# Shaping a nanobody against an ATP-binding protein

The nanobody in this example covers a surface of an ATP-binding protein where a helix lies beside a β-strand, with loops and a second helical stretch at the margins. The target sequence may represent just one domain of the protein. All structures and outcomes here come from computation, not from measurement.

Target sequence: MEITIGVQHHPRELTLESDQPADEVVAAVQAAVEGRTSTLDLTDTRGRRVVVPAAALGYVEIGAETKGRVGFGQV

Starting nanobody: QVQLQESGGGLVQAGGSLRLSCAAAGRTDSIRVMGWFRQAPGKEREFVGTMLRSGGSTYYADSVKGRFIISRDNAKNTVYLQMNSLKPEDTAVYYCAAFVRDRRRLLFKYYWGQGTQVTVSS

Predicted starting complex, target first:
């Protein structure tokens, strides 16, 4: 699945592909935004580590392919 | 969409107290967490504390535990930051933040206020 991360004061989104279960990614995001962790720390399918300070997060979109269930009917 | 408006900033003597307010407007039913961050001149924005909408659980940065208290008024969609025993190092612009989960459950989005200045004089 594709994960898109918006970072405060950063001109571009961070994008990664992840094989992690969506529930694990959701839990990591929730922990960061709730202040239980100081960073959002994810690993992409290529083993690259993406670490974003929780205070710097603007948004996180997980599985942008939710519209994929409506497939080619979605414009 | 959510709009946040902070108020209550100002100048206060060390050891004093100040109460910040953050009123949320717009699509507030989707707000899951509200909280406070701060940024001192020349420093990165830092976490101060959050309150979960469900259950009202709070989390605080170690530097403010025991001195700052988050409370809320759900009828007004407003959170408060009661700042006690203020120190000069608490001087910063304080930002309110709201964490929103889209009804589609796969988008997490932050909304930020414009900030309110808090200055603690020695």
């Amino acid at each position: 699945m594709e994960i898109t991360i918006g970072v405060q004061h950063h001109p571009r989104e961070l994008t990664l592909e992840s094989d992690q279960p969506a529930d694990e990614v959701v839990a990591a995001v929730q922990a960061a935004v709730e202040g239980r962790t100081s960073t959002l720390d994810l690993t992409d399918t290529r083993g690259r580590r993406v670490v974003v300070p929780a205070a710097a997060l603007g948004y996180v979109e997980i599985g942008a392919e939710t519209k994929g269930r409506v497939g080619f009917g979605q414009v | 969409q959510v709009q946040l408006q902070e108020s209550g900033g100002g100048l206060v003597q060390a050891g004093g107290s100040l109460r910040l307010s953050c009123a949320a407007a717009g699509r507030t039913d989707s707000i899951r967490v509200m909280g406070w961050f701060r940024q001192a001149p020349g420093k990165e924005r830092e976490f101060v504390g959050t309150m979960l909408r469900s259950g009202g659980s709070t989390y605080y940065a170690d530097s403010v535990k025991g001195r700052f208290i988050i409370s809320r008024d759900n009828a007004k969609n407003t959170v408060y930051l009661q700042m006690n025993s203020l120190k000069p190092e608490d001087t910063a612009v304080y930002y309110c933040a709201a964490f929103v989960r889209d009804r589609r459950r796969l988008l997490f989005k932050y909304y930020w206020g414009q900030g309110t200045q808090v200055t603690v004089s020695s």

Residues are numbered sequentially along each chain, not by an antibody scheme. Each round alters the parent sequence, meaning the best design so far. The starting nanobody cannot be placed reliably on the target.

## Round 1: R101->F

The CDR3 swap R101->F is predicted to be helpful. The nanobody now takes a defined position, although F101 makes no consistent contact with the target, so direct contacts do not explain the gain. The swap is carried forward.

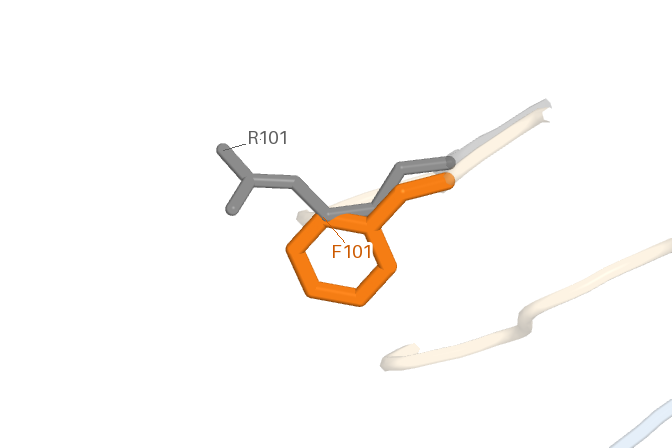
R101->F, with no target residue near enough to draw; close-ups show the old side chain in gray, the new one in orange and any target residues in blue. The close-ups each come from a single predicted structure, whose polar contacts are dashed; the text counts only contacts that most of the models share.

## Round 2: K109->G

With K109->G in CDR3, the nanobody is predicted to bind more weakly. K109 rests against target Y59, whereas the glycine variant has no dependable placement. Glycine removes the side chain and loosens the backbone, and either effect could unsettle the loop. The parent sequence stands.

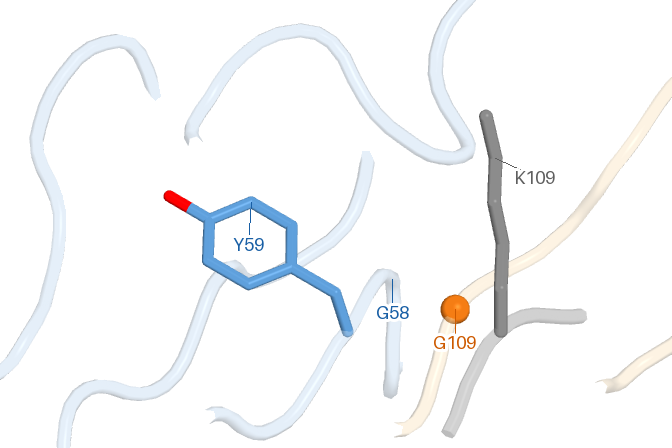
K109->G beside target G58 and Y59.

## Round 3: F108->Y

F108->Y, also in CDR3, is inferior by the score. F108 nestles among target V26, V29, V60 and I62, and its backbone hydrogen-bonds to that of V60. With tyrosine, the binding position becomes uncertain. A hydroxyl is costly to bury without a polar partner, which may be why this hydrophobic patch disfavors it. F108 stays.

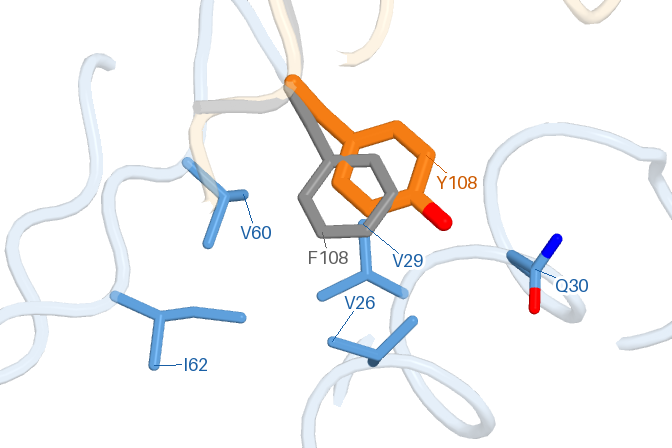
F108->Y among target V26, V29, Q30, V60 and I62.

## Round 4: L52->R + Y110->L

Together, L52->R + Y110->L are predicted to tighten binding. In CDR2, L52 simply leans on target E34. Arginine keeps that contact and adds a salt bridge, though it also approaches the like-charged target R36.

In CDR3, L110 retains the tyrosine's packing on target V33 and its backbone hydrogen bond to target G58, but gives up packing on L57 and G58. Meanwhile, binder V33 replaces binder Y59 against target E34. The salt bridge is a plausible contributor, but the swaps cannot be credited separately. Both enter the parent sequence.

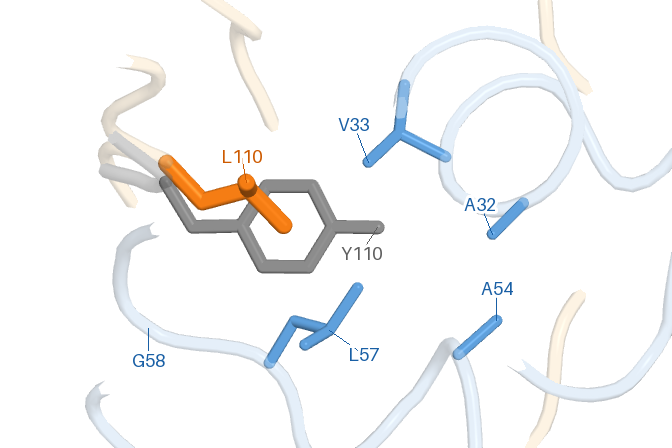
Y110->L with target A32, V33, A54, L57 and G58.

## Round 5: F99->L

The CDR3 swap F99->L is far superior by the score. Phenylalanine touches V29 and V33 on the target helix, while leucine touches Q30 and V33. Binder V33 also reaches target Q30, and framework residues R45 and W112 meet target A55, although binder R52 stops packing against target E34. These scattered changes suggest that the smaller side chain lets the whole nanobody seat itself better. L99 is adopted.

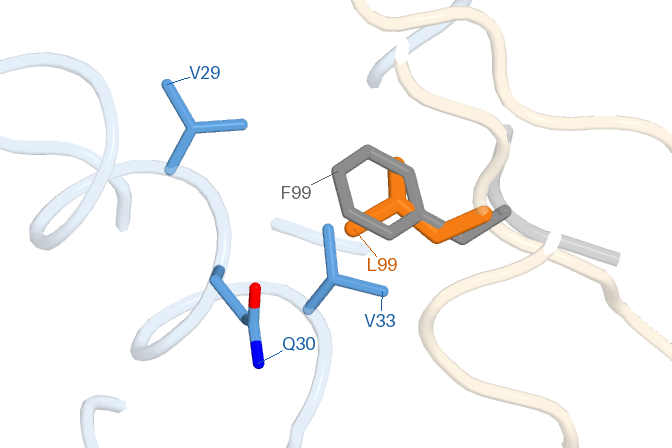
F99->L against target V29, Q30 and V33.

## Round 6: R105->H + F108->V

The CDR3 pair R105->H + F108->V is predicted to be harmful. R105 forms a salt bridge with target E61, whereas histidine only grazes E61 and I62. V108 keeps the contacts with target V26 and V29 and the backbone bond to V60, but falls short of I62. New packing of binder K109 on target Y59 and binder L110 on target V33 does not compensate. Either swap could be responsible, and neither is kept.

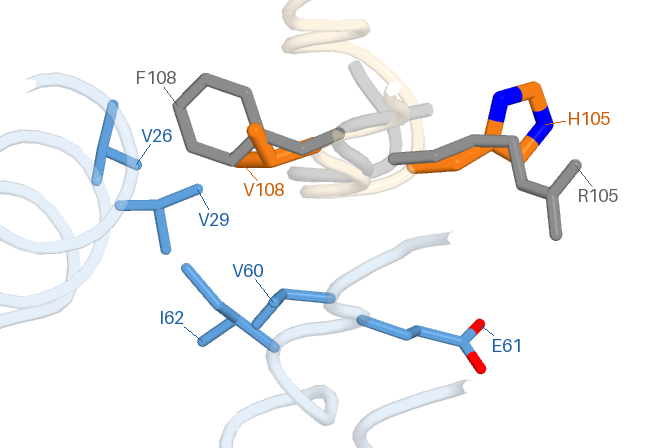
R105->H + F108->V with target V26, V29, V60, E61 and I62.

## Round 7: L106->R

L106->R in CDR3 leaves predicted binding about the same. Both residues lie against target I62 and pair with its backbone, which suggests that the long stem of arginine can stand in for leucine. A hydrogen bond to the backbone of target G63 appears, while the salt bridge from binder R105 to target E61 disappears, perhaps an even trade. The parent sequence keeps L106.

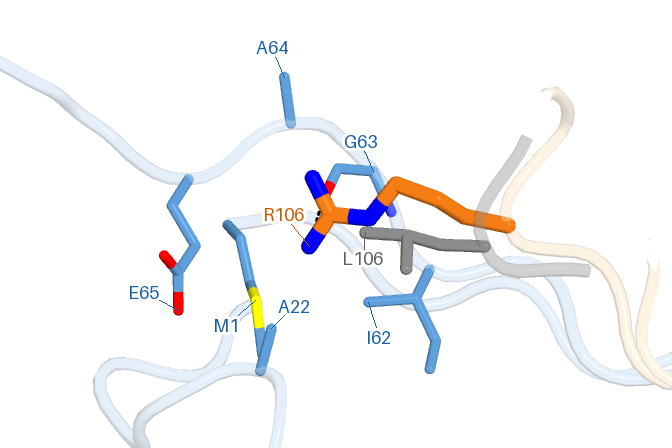
L106->R near target M1, A22 and I62 through E65.

## Round 8: L99->F + L106->V

The variant carrying L99->F + L106->V is predicted to bind much more weakly. V106 preserves leucine's packing and backbone bond with target I62. F99 still touches target V33, but both position 99 and binder V33 lose target Q30. This mirrors round 5 and points toward the restored phenylalanine, although a cost from valine cannot be excluded. Both swaps are dropped.

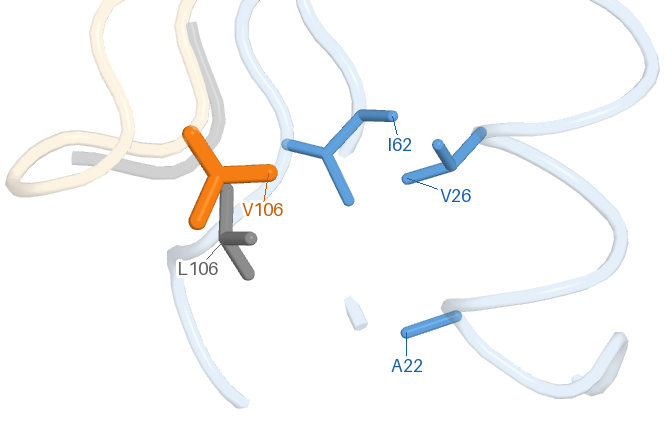
L106->V with target A22, V26 and I62.

## Round 9: F108->L

F108->L gives a design that is superior by the score. Leucine holds on to target V26 and V29 and the backbone bond to V60, while letting go of I62. Elsewhere, binder R45 gains a hydrogen bond to target Q8, binder K109 meets target Y59, and binder L110 meets target V33.

Packing on target I62 from this position is evidently dispensable, so its loss alone is unlikely to explain round 6. Leucine may fit the hydrophobic patch more comfortably than a rigid ring does. It joins the parent sequence.

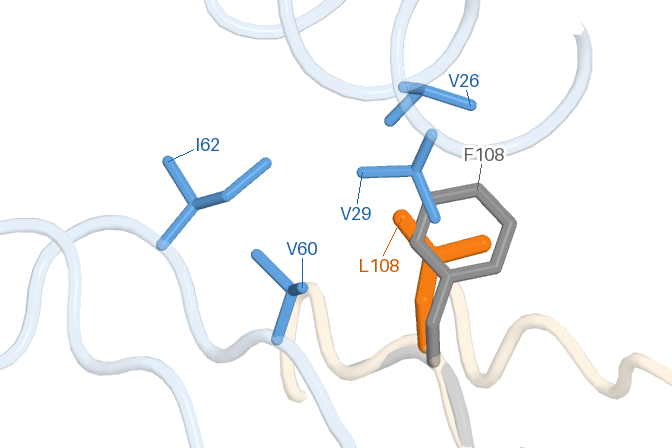
F108->L among target V26, V29, V60 and I62.

## Round 10: Y59->D

In the binder's CDR2, Y59->D is predicted to be very harmful. The tyrosine lies across target E34 and R36. Aspartate forms a salt bridge with R36, but sacrifices that packing and puts a negative charge beside E34. Lost surface and repulsion probably outweigh the new ion pair. The bond from binder R45 to target Q8 also goes, and added packing by binder R52 and L108 brings no rescue. Tyrosine is retained.

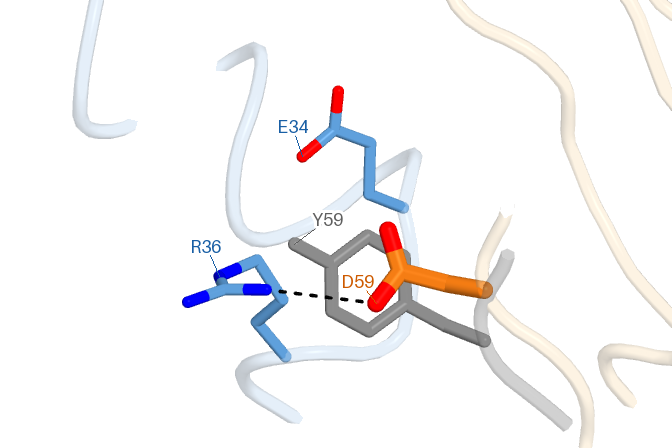
Binder Y59->D beside target E34 and R36.

## Round 11: M34->R

M34->R in CDR1 is predicted to be harmless, with no real gain. Neither side chain engages the target consistently. Binder R45 again loses its hydrogen bond to target Q8, this time without penalty, so that bond probably contributes little. The parent sequence is unchanged.

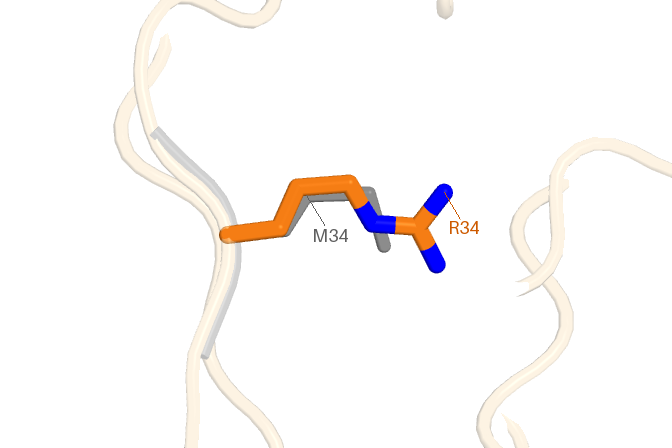
Binder M34->R, with no target residue close enough to show.

## Round 12: K109->E

The charge reversal K109->E is about level with the parent sequence by the score. Lysine's packing on target Y59 gives way to a glancing contact with G58 and Y59. Binder L108 gains packing on target V60, and the bond to target Q8 lapses. Since glutamate is tolerated, the glycine result in round 2 may reflect backbone flexibility more than lost charge, though the parent differed then. K109 remains.

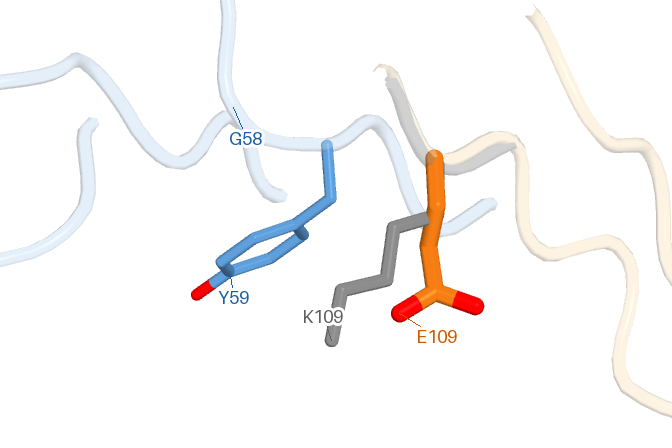
K109->E beside target G58 and Y59.

## Round 13: S57->I

Predicted binding hardly moves with S57->I in CDR2. Neither residue has a lasting contact with the target, so the added hydrophobic surface apparently finds no partner. Binder R45 releases target Q8 and binder L110 releases target L57, at no evident cost. The swap is not taken up.

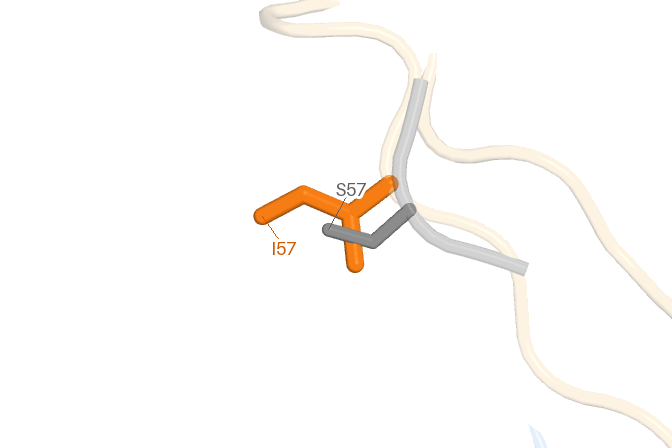
Binder S57->I, with no target residue within drawing range.

## Round 14: R32->L

The CDR1 swap R32->L is neutral by the score. Arginine hydrogen-bonds to target Q30, and leucine packs against it instead. Binder L99 picks up target V29, while the bond to target Q8 is lost. Glutamine offers both a polar tip and a nonpolar stem, which may let either kind of contact serve. R32 is kept.

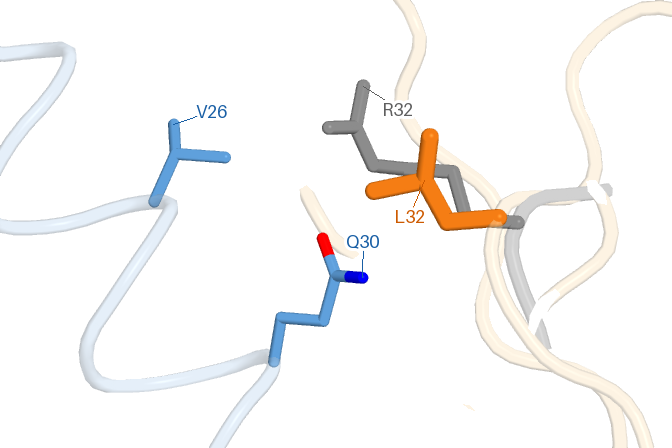
R32->L near target V26 and Q30.

## Round 15: R52->Y

With R52->Y in CDR2, the design is far inferior by the score. Tyrosine hydrogen-bonds to target Q30, packs against Q30 and E34, and removes the like charge near R36. However, the salt bridge to target E34 is gone, as is the bond from binder R45 to target Q8. The ion pair seems to be worth more than the neutral contacts that replace it, and arginine stays.

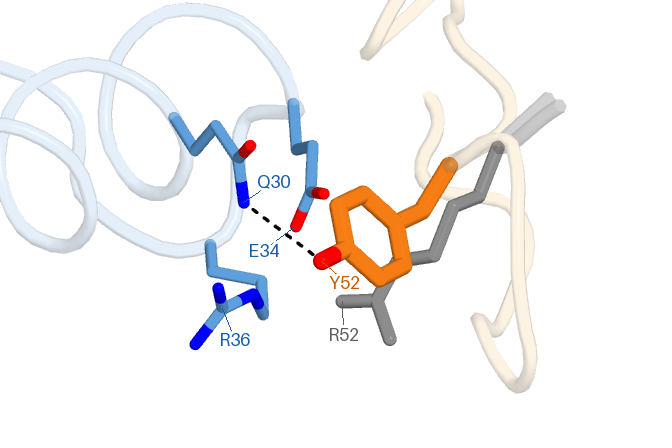
R52->Y with target Q30, E34 and R36.

## Round 16: V33->A

V33->A in the binder's CDR1 is predicted to weaken binding greatly. Valine sits against target Q30 and E34, one helical turn apart, whereas alanine only brushes E34. The bond to target Q8 is lost too, but the likelier cause is a gap left by the missing methyl groups. The swap is discarded.

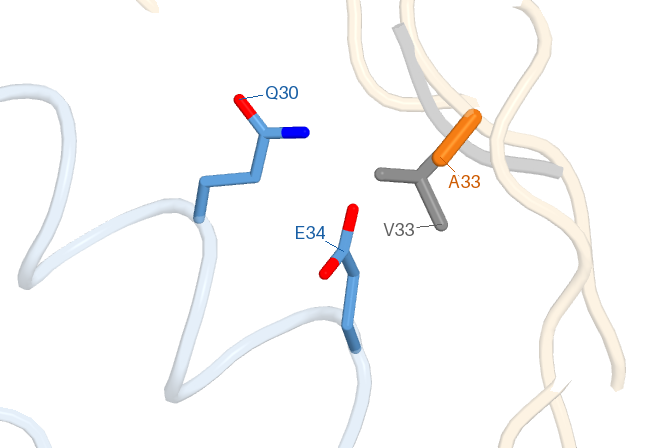
Binder V33->A beside target Q30 and E34.

## The resulting design

The best design is the one from round 9. It carries L52->R + F99->L + R101->F + F108->L + Y110->L, is far superior to the start by the score, and has a confidently modelled interface.

Final sequence: QVQLQESGGGLVQAGGSLRLSCAAAGRTDSIRVMGWFRQAPGKEREFVGTMRRSGGSTYYADSVKGRFIISRDNAKNTVYLQMNSLKPEDTAVYYCAALVFDRRRLLLKLYWGQGTQVTVSS

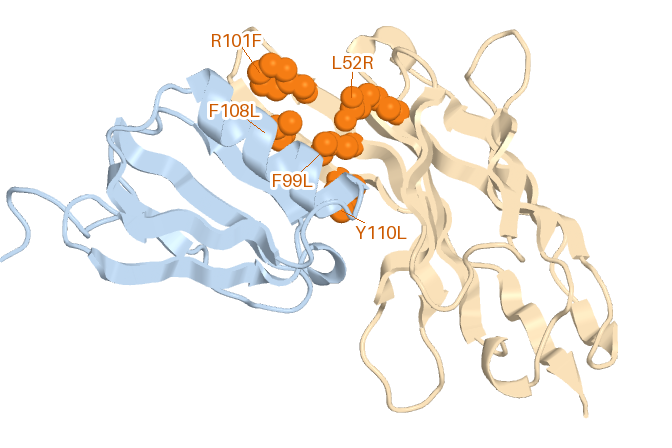
The final complex, with the target in pale blue, the binder in pale orange and side chains that differ from the start as orange spheres.

## What this target wants from a binder

The predictions favor a CDR3 that runs along the target strand, with binder positions 106, 108 and 110 pairing backbone to backbone with target I62, V60 and G58. Its hydrophobic side chains cover the neighboring helix. Leucine is preferred to phenylalanine at 99 and 108, leucine is accommodated at 110, and F101 rests on target V26 in the final model.

Around target Q30, E34 and R36, the favored binder residues are a space-filling valine at 33, a positively charged arginine at 52 and a broad aromatic side chain at 59. Framework residues F37, R45, F47 and W112 extend the contact surface.

Binder positions 32, 34, 57, 106 and 109 each tolerate at least one very different residue, without gain. The predictions argue against glycine at 109, tyrosine at 108, phenylalanine at 99 and a smaller side chain at 33. Beside target E34, they disfavor both adding an acid and giving up the salt bridge.